The target is the pilus assembly protein PilZ from a Leptospiraceae bacterium.

Target sequence: MENKRRYIRVRPHEWAPVEIQLNGVDFLDILYAEDISEGGARINVPHEFSGCTIDAAIDLVITLPEYRSFKARGRIRHVGNTRTAFGVEFISLEESSRQQLRGYVQEVHDSS

Starting nanobody, numbered sequentially along the chain: EVQLQASGGGLVQAGGSLRLSCAASRSLLSFFVAGWYRQAPGKQRELVASIFIDDLEFYPDSVKGRFAISRDNAENTVYLQMNSLKPEDTAVYYCNTHVRGGETFWGQGTQVTVSS

A model of the two together, with the target as the first chain:
Amino acid sequence: MENKRRYIRVRPHEWAPVEIQLNGVDFLDILYAEDISEGGARINVPHEFSGCTIDAAIDLVITLPEYRSFKARGRIRHVGNTRTAFGVEFISLEESSRQQLRGYVQEVHDSS
Amino acid sequence: EVQLQASGGGLVQAGGSLRLSCAASRSLLSFFVAGWYRQAPGKQRELVASIFIDDLEFYPDSVKGRFAISRDNAENTVYLQMNSLKPEDTAVYYCNTHVRGGETFWGQGTQVTVSS
């Protein structure tokens, strides 16, 4: 029926991490993406945290290597078994931010 | 090693204002992001404002419109202007800085108490 987009998902290089800051959850420092696509990210957390609820909306700042930081709004879609990682689907991105993310993902994909 | 000195806390009536300062022992340009956090008794530490090296600012809804983060690179100081203060803002406020892909450095806290 409707077009379901499939986004390339990449793992950031260890020497050039994708950094993420969140609000709307427990105390968190800067976090790192385990993987990322144009449509979402899996985010590692350094400890089990509470207050993270499936389908909850959160605000993020995403920083890609060699790109400017940008804001995104996301929705929590899953929490890992140990509660040390969770998946976020992006539900709001400005077009310029989407273009940066698309370019980054393509670049990492092409270099792997 | 980076040292951060937070100051400017105190007692203020609800509706009042305070300005916190966080002086860094090294240039702020060496940090990708600086932030202010707070911790009330019995609660976990929470972000209240951050400012990135490209000047993007980030706030939770609880303080948006009332708090403003800024920095002065010449003085190596990060500020938090807190307006329309509420008793719920009572906490120890901490500043931090983060090196891109690296370590986060924390300052000692400064107490803010908002009386009703």

All structures here are computed, and the effect of each edit is predicted from them rather than measured.

## Mutant 1: positions 98 and 100

For the binder carrying valine in place of His98 and glutamate in place of Arg100, both in CDR3, predicted association is strongly disfavored relative to the starting design, our running best. Both original side chains engage the target's Glu19, the histidine through a hydrogen bond and the arginine through a salt bridge. The mutant has no reliable pose. Putting an acid opposite Glu19 plausibly causes repulsion, though the two edits cannot be separated.

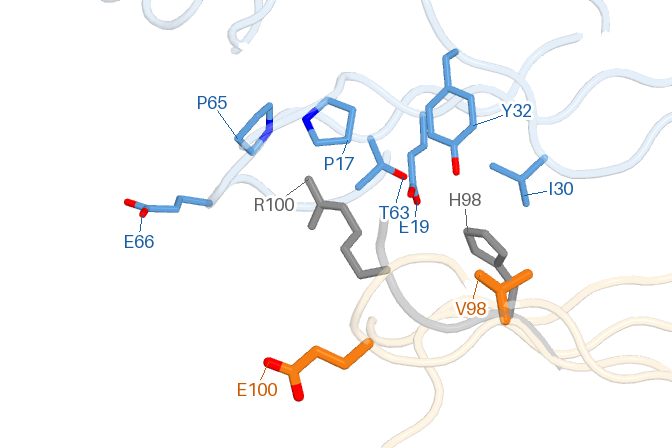
Binder Val98 and Glu100 are laid onto the earlier pose near target Glu19, Ile30 and Thr63, with old side chains gray, new ones orange and target residues blue. Throughout, dashed lines are the polar contacts of just the one model drawn; the text goes by what most predictions agree on, which may be fewer bonds.

## Mutant 2: positions 52 and 99

With glycine in place of Phe52 in CDR2 and isoleucine in place of Val99 in CDR3, predicted binding goes down. The phenylalanine covers the target's Gln21, Val61 and Ser69, whereas glycine only grazes Gln21. The pose shifts, trading several contacts and breaking the hydrogen bond from binder Ser50 to Gln21. Position 99 hardly reaches the target in either form, so the missing ring is the likelier cause.

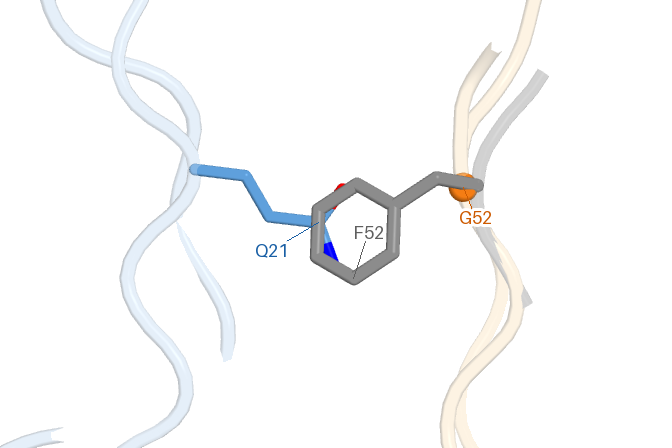
Glycine in place of binder Phe52 is shown beside target Gln21, with the old binder laid onto the new pose.

## Mutant 3: positions 50 and 99

Swapped into the running best, threonine in place of Ser50 in CDR2 and leucine in place of Val99 impair predicted binding. Threonine keeps the hydrogen bond to the target's Gln21 and adds packing against it, while the leucine finds no lasting partner. Binder Phe32 and Arg100 even gain contact with target Tyr67, so the contacts do not explain the decline.

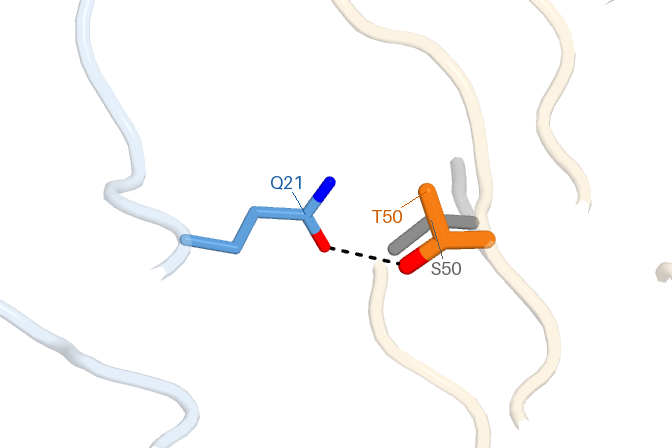
Threonine in place of binder Ser50 is shown with target Gln21.

## Mutant 4: position 98

Where arginine goes in place of His98, the binder's predicted affinity falls steeply. The new arginine forms a salt bridge with the target's Glu19 and still lies against Ile30. However, binder Arg100 loses its own bridge to Glu19, and binder Val33 comes away from Ile30. The two arginines seem to compete for one carboxylate, so the added charge displaces an existing interaction.

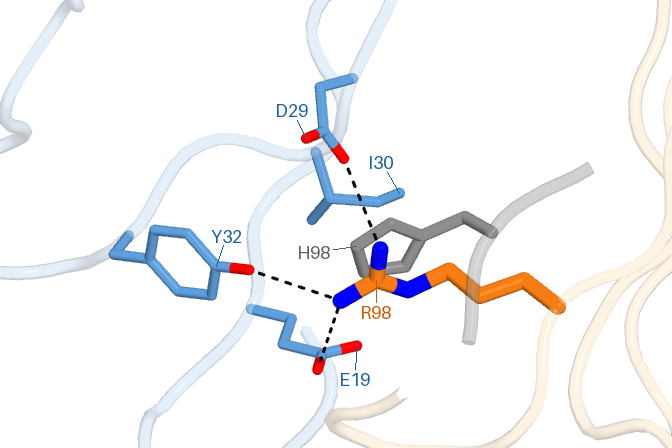
Arginine in place of binder His98 is shown among target Glu19, Asp29, Ile30 and Tyr32.

## Mutant 5: positions 58 and 98

For the binder with tyrosine in place of Phe58 in CDR2 and isoleucine in place of His98, predicted association is favored over the running best. The tyrosine gives up packing on the target's Gln21, Leu22 and Leu60, but stays against Asn23, Asp59 and Val61 and now hydrogen-bonds to Asn23 and Asp59. Isoleucine drops the hydrogen bond to target Glu19 and keeps the contact with Ile30, a natural partner for an aliphatic side chain.

Elsewhere, two backbone hydrogen bonds go, and binder Phe32, Ile53 and Asp54 settle against target Tyr67. Either edit could account for the gain, and both are carried forward.

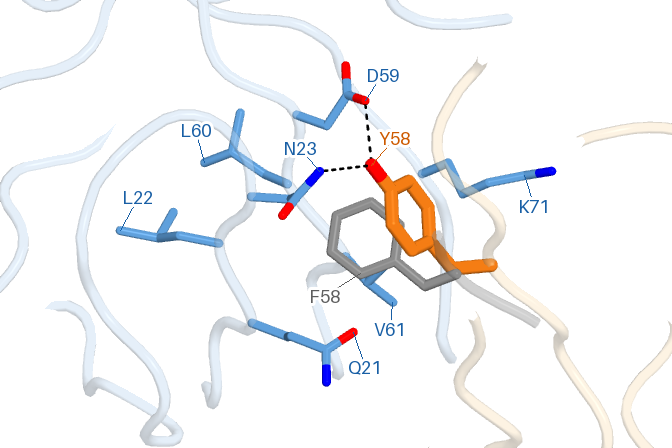
Tyrosine in place of binder Phe58 is shown with target residues including Asn23, Asp59 and Val61.

## Mutant 6: position 34

With methionine in place of Ala34 in CDR1, predicted binding goes up. Neither residue makes steady contact with the target, so the effect is presumably indirect, perhaps through packing within the nanobody. The three new contacts with target Tyr67 disappear, while binder Asp54 gains a backbone hydrogen bond to target Arg68 and binder Thr104 gains a hydrogen bond to target Asp29. Met34 joins the running best.

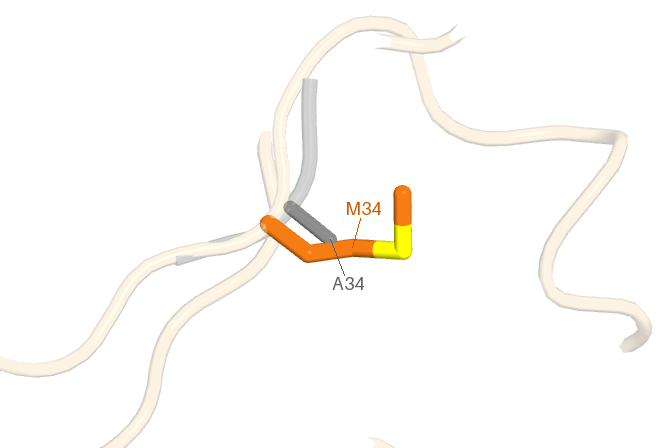
Methionine in place of binder Ala34 is shown with no target residue close enough to draw.

## Mutant 7: position 56

Putting tryptophan in place of Leu56 in CDR2 severely impairs predicted binding. The leucine rests against the target's Val61, Ser69, Phe70 and Lys71, and with tryptophan no dependable pose emerges. The double ring may be too large for that patch.

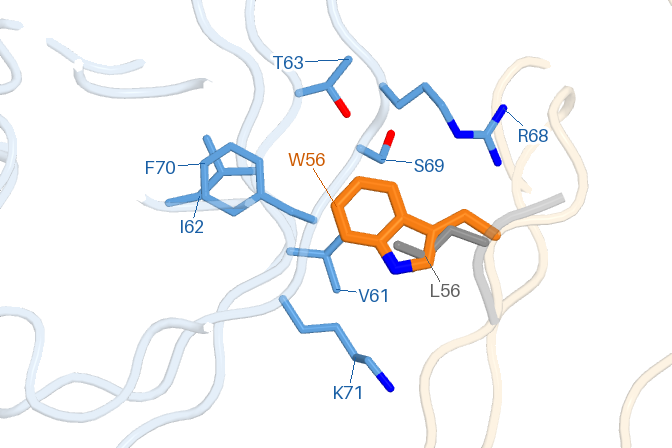
Tryptophan in place of binder Leu56 is laid onto the earlier pose near target Val61, Ser69, Phe70 and Lys71.

## Mutant 8: positions 32 and 58

Where tyrosine goes in place of Phe32 in CDR1 and aspartate in place of Tyr58, predicted affinity drops sharply. In the running best, Phe32 lies against the target's Glu19, Ile30 and Thr63, and Tyr58 hydrogen-bonds to Asn23 and Asp59. The mutant cannot be placed with confidence. Aspartate removes a ring and would bring negative charge toward target Asp59, but either edit could be responsible.

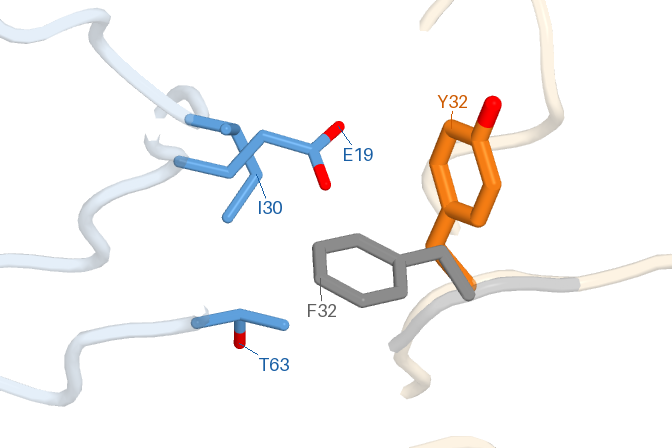
Tyrosine in place of binder Phe32 is laid onto the earlier pose beside target Glu19, Ile30 and Thr63.

## Mutant 9: positions 53 and 54

For the binder carrying threonine in place of Ile53 and asparagine in place of Asp54, both in CDR2, predicted association is far less favorable than for the running best. Ile53 has no steady partner, but Asp54 hydrogen-bonds to the target's Arg68 and to both the backbone and side chain of Ser69. The mutant's pose is uncertain. Asparagine turns one acceptor into a donor, which could upset this network, although the threonine may also matter.

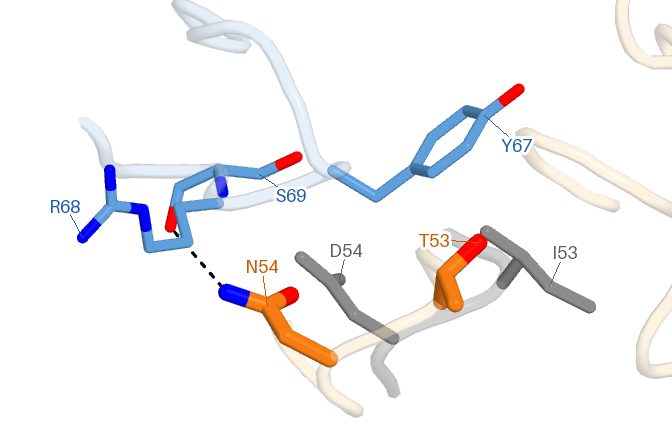
Threonine and asparagine in place of binder Ile53 and Asp54 are shown with target Tyr67, Arg68 and Ser69.

## Mutant 10: position 32

With tyrosine in place of Phe32 as the only edit, predicted binding goes down a long way. The ring keeps its contacts with the target's Glu19, Ile30 and Thr63 and adds a hydrogen bond to Thr63, so the contacts offer no explanation. This edit is therefore costly even without the aspartate that accompanies it in mutant 8.

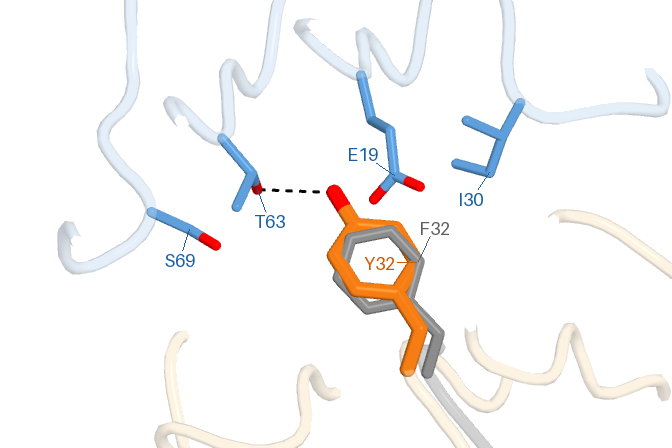
Tyrosine in place of binder Phe32 is shown with target Glu19, Ile30, Thr63 and Ser69.

## Mutant 11: position 32

Swapped into the running best, tryptophan in place of Phe32 greatly weakens predicted binding. Phenylalanine's packing against the target's Glu19, Ile30 and Thr63 gives way to an unreliable pose. Taken with the tyrosine result, this suggests a site with little tolerance for extra bulk or polarity.

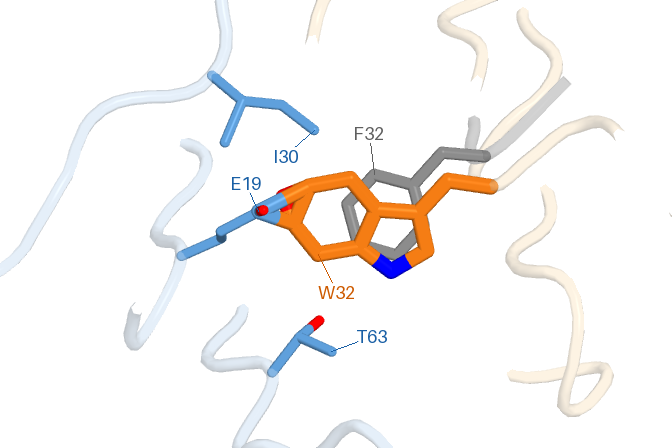
Tryptophan in place of binder Phe32 is shown with target Glu19, Ile30 and Thr63.

## Mutant 12: positions 33 and 52

Where asparagine goes in place of Val33 in CDR1 and threonine in place of Phe52, predicted affinity falls a long way. Val33 only brushes the target's Gln21 and Ile30, while Phe52 sits against Gln21 and Val61. With two hydrophobic residues made polar, no convincing pose remains. As in mutant 2, loss of the ring is a plausible cause, but it is again paired with another edit.

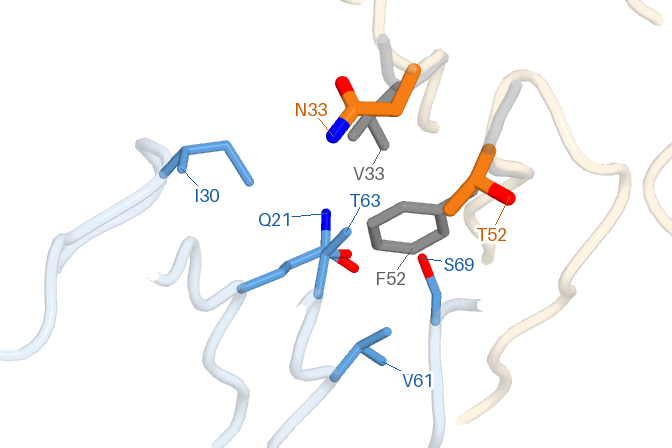
Asparagine and threonine in place of binder Val33 and Phe52 are laid onto the earlier pose near target Gln21, Ile30 and Val61.

## Mutant 13: position 58

For the binder with isoleucine in place of Tyr58, predicted association is heavily disfavored, and the pose is uncertain. Isoleucine cannot supply the tyrosine's hydrogen bonds to the target's Asn23 and Asp59, nor its flat face against Val61. Since phenylalanine supports a defined pose without those bonds, the aromatic ring is probably the basic requirement.

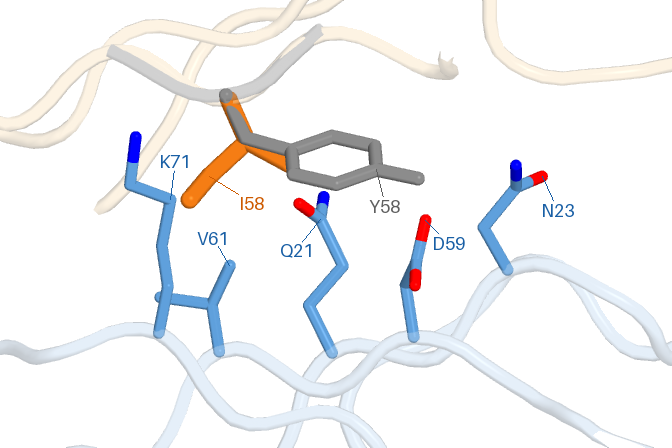
Isoleucine in place of binder Tyr58 is laid onto the earlier pose near target Asn23, Asp59 and Val61.

## Mutant 14: positions 100 and 101

With methionine in place of Arg100 and tyrosine in place of Gly101 in CDR3, predicted binding goes down sharply. Arg100 packs and forms a salt bridge with the target's Glu19, while Gly101 just skims Glu19 and Tyr32. The mutant has no trustworthy pose. Methionine cannot pair with the carboxylate, and a bulky residue replacing glycine may also distort the loop.

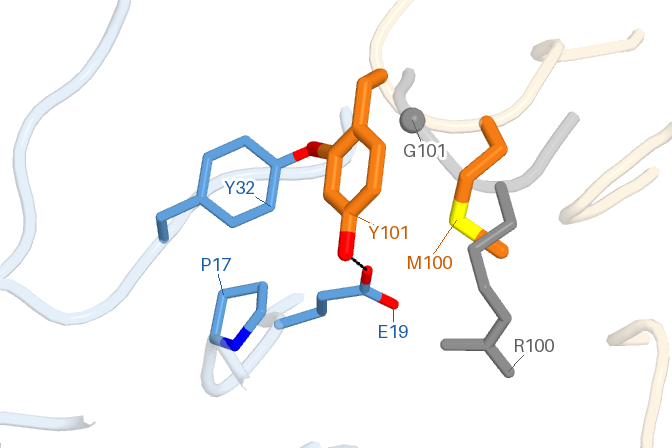
Methionine and tyrosine in place of binder Arg100 and Gly101 are shown with target Pro17, Glu19 and Tyr32.

## Mutant 15: positions 56 and 57

Together, phenylalanine in place of Leu56 and isoleucine in place of Glu57, both in CDR2, boost predicted binding. Phenylalanine meets the same target residues as leucine, Val61, Ser69, Phe70 and Lys71, and may fill the patch better without tryptophan's bulk. Isoleucine loses the glutamate's faint contact with Lys71.

Binder Tyr58 now reaches Lys71 and binder Ile98 reaches target Asp29, although binder Lys64 comes close to the like charge of Lys71. Neither edit is tested alone, and both enter the running best.

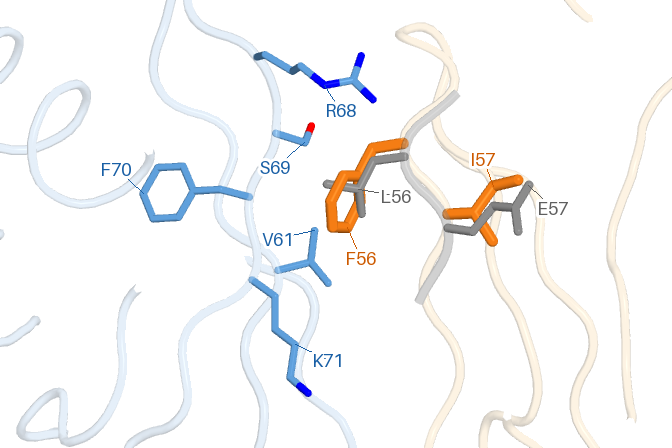
Phenylalanine and isoleucine in place of binder Leu56 and Glu57 are shown with target Val61, Arg68, Ser69, Phe70 and Lys71.

## Mutant 16: positions 32 and 56

Where methionine goes in place of Phe32 and tyrosine in place of Phe56, predicted affinity drops steeply. Methionine touches only the target's Glu19, giving up Ile30 and Thr63. Tyrosine keeps target Val61, Ser69 and Phe70 but loses Lys71. Binder Arg100 also loses its packing and salt bridge with Glu19. Both sites thus thin out, and the cost cannot be assigned to one edit.

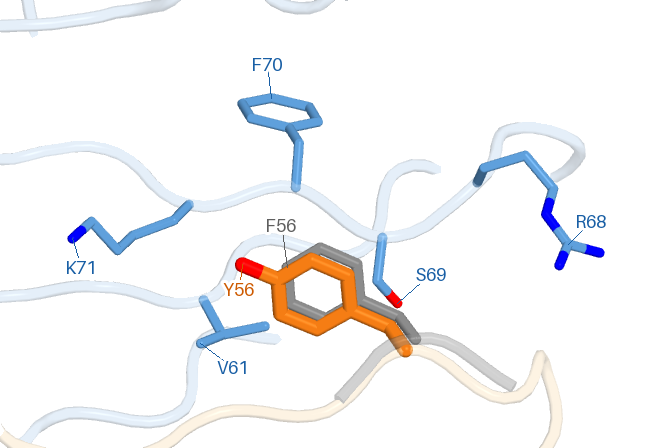
Tyrosine in place of binder Phe56 is shown with target Val61, Arg68, Ser69, Phe70 and Lys71.

## What the predictions favor

The best design overall is mutant 15, which carries Met34, Phe56, Ile57, Tyr58 and Ile98. Its interface is modelled with confidence, and it is predicted to bind far better than the starting nanobody.

Final sequence: EVQLQASGGGLVQAGGSLRLSCAASRSLLSFFVMGWYRQAPGKQRELVASIFIDDFIYYPDSVKGRFAISRDNAENTVYLQMNSLKPEDTAVYYCNTIVRGGETFWGQGTQVTVSS

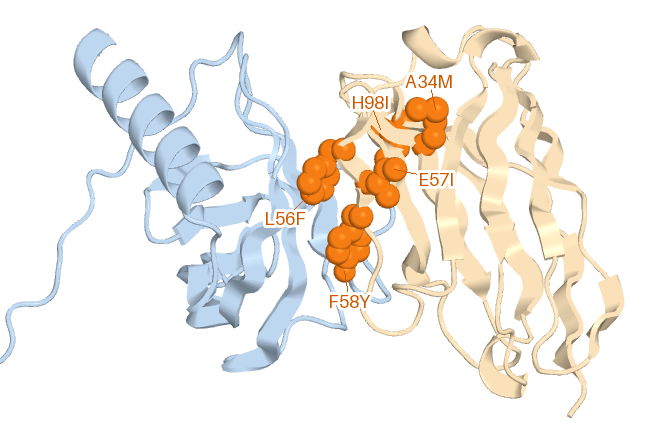
The whole final complex is shown with the target pale blue, the binder pale orange and the side chains that differ from the start as orange spheres.

The predictions favor a CDR2 that lays aromatic rings around the target's Val61: phenylalanines at binder positions 52 and 56, and a tyrosine at 58 whose hydroxyl reaches target Asn23 and Asp59. Polar anchors flank them, with binder Ser50 on target Gln21 and binder Asp54 on target Arg68 and Ser69.

Around the target's Glu19 and Ile30, they favor phenylalanine at binder position 32, an aliphatic residue such as isoleucine at 98, and a single arginine at 100 for the salt bridge. Methionine at 34 helps without steady target contact. Framework residues Tyr37, Arg45 and Trp106 cover target Leu28, though none is varied here.

The clearest things to avoid, each tested alone, are tyrosine or tryptophan at binder position 32, tryptophan at 56, isoleucine at 58 and a second arginine at 98. Paired edits also argue against removing the ring at 52 or the charges at 54 and 100. An added hydrogen bond or salt bridge is no guarantee of better predicted binding, and close-fitting side chains that leave the existing anchors intact appear to suit this target best.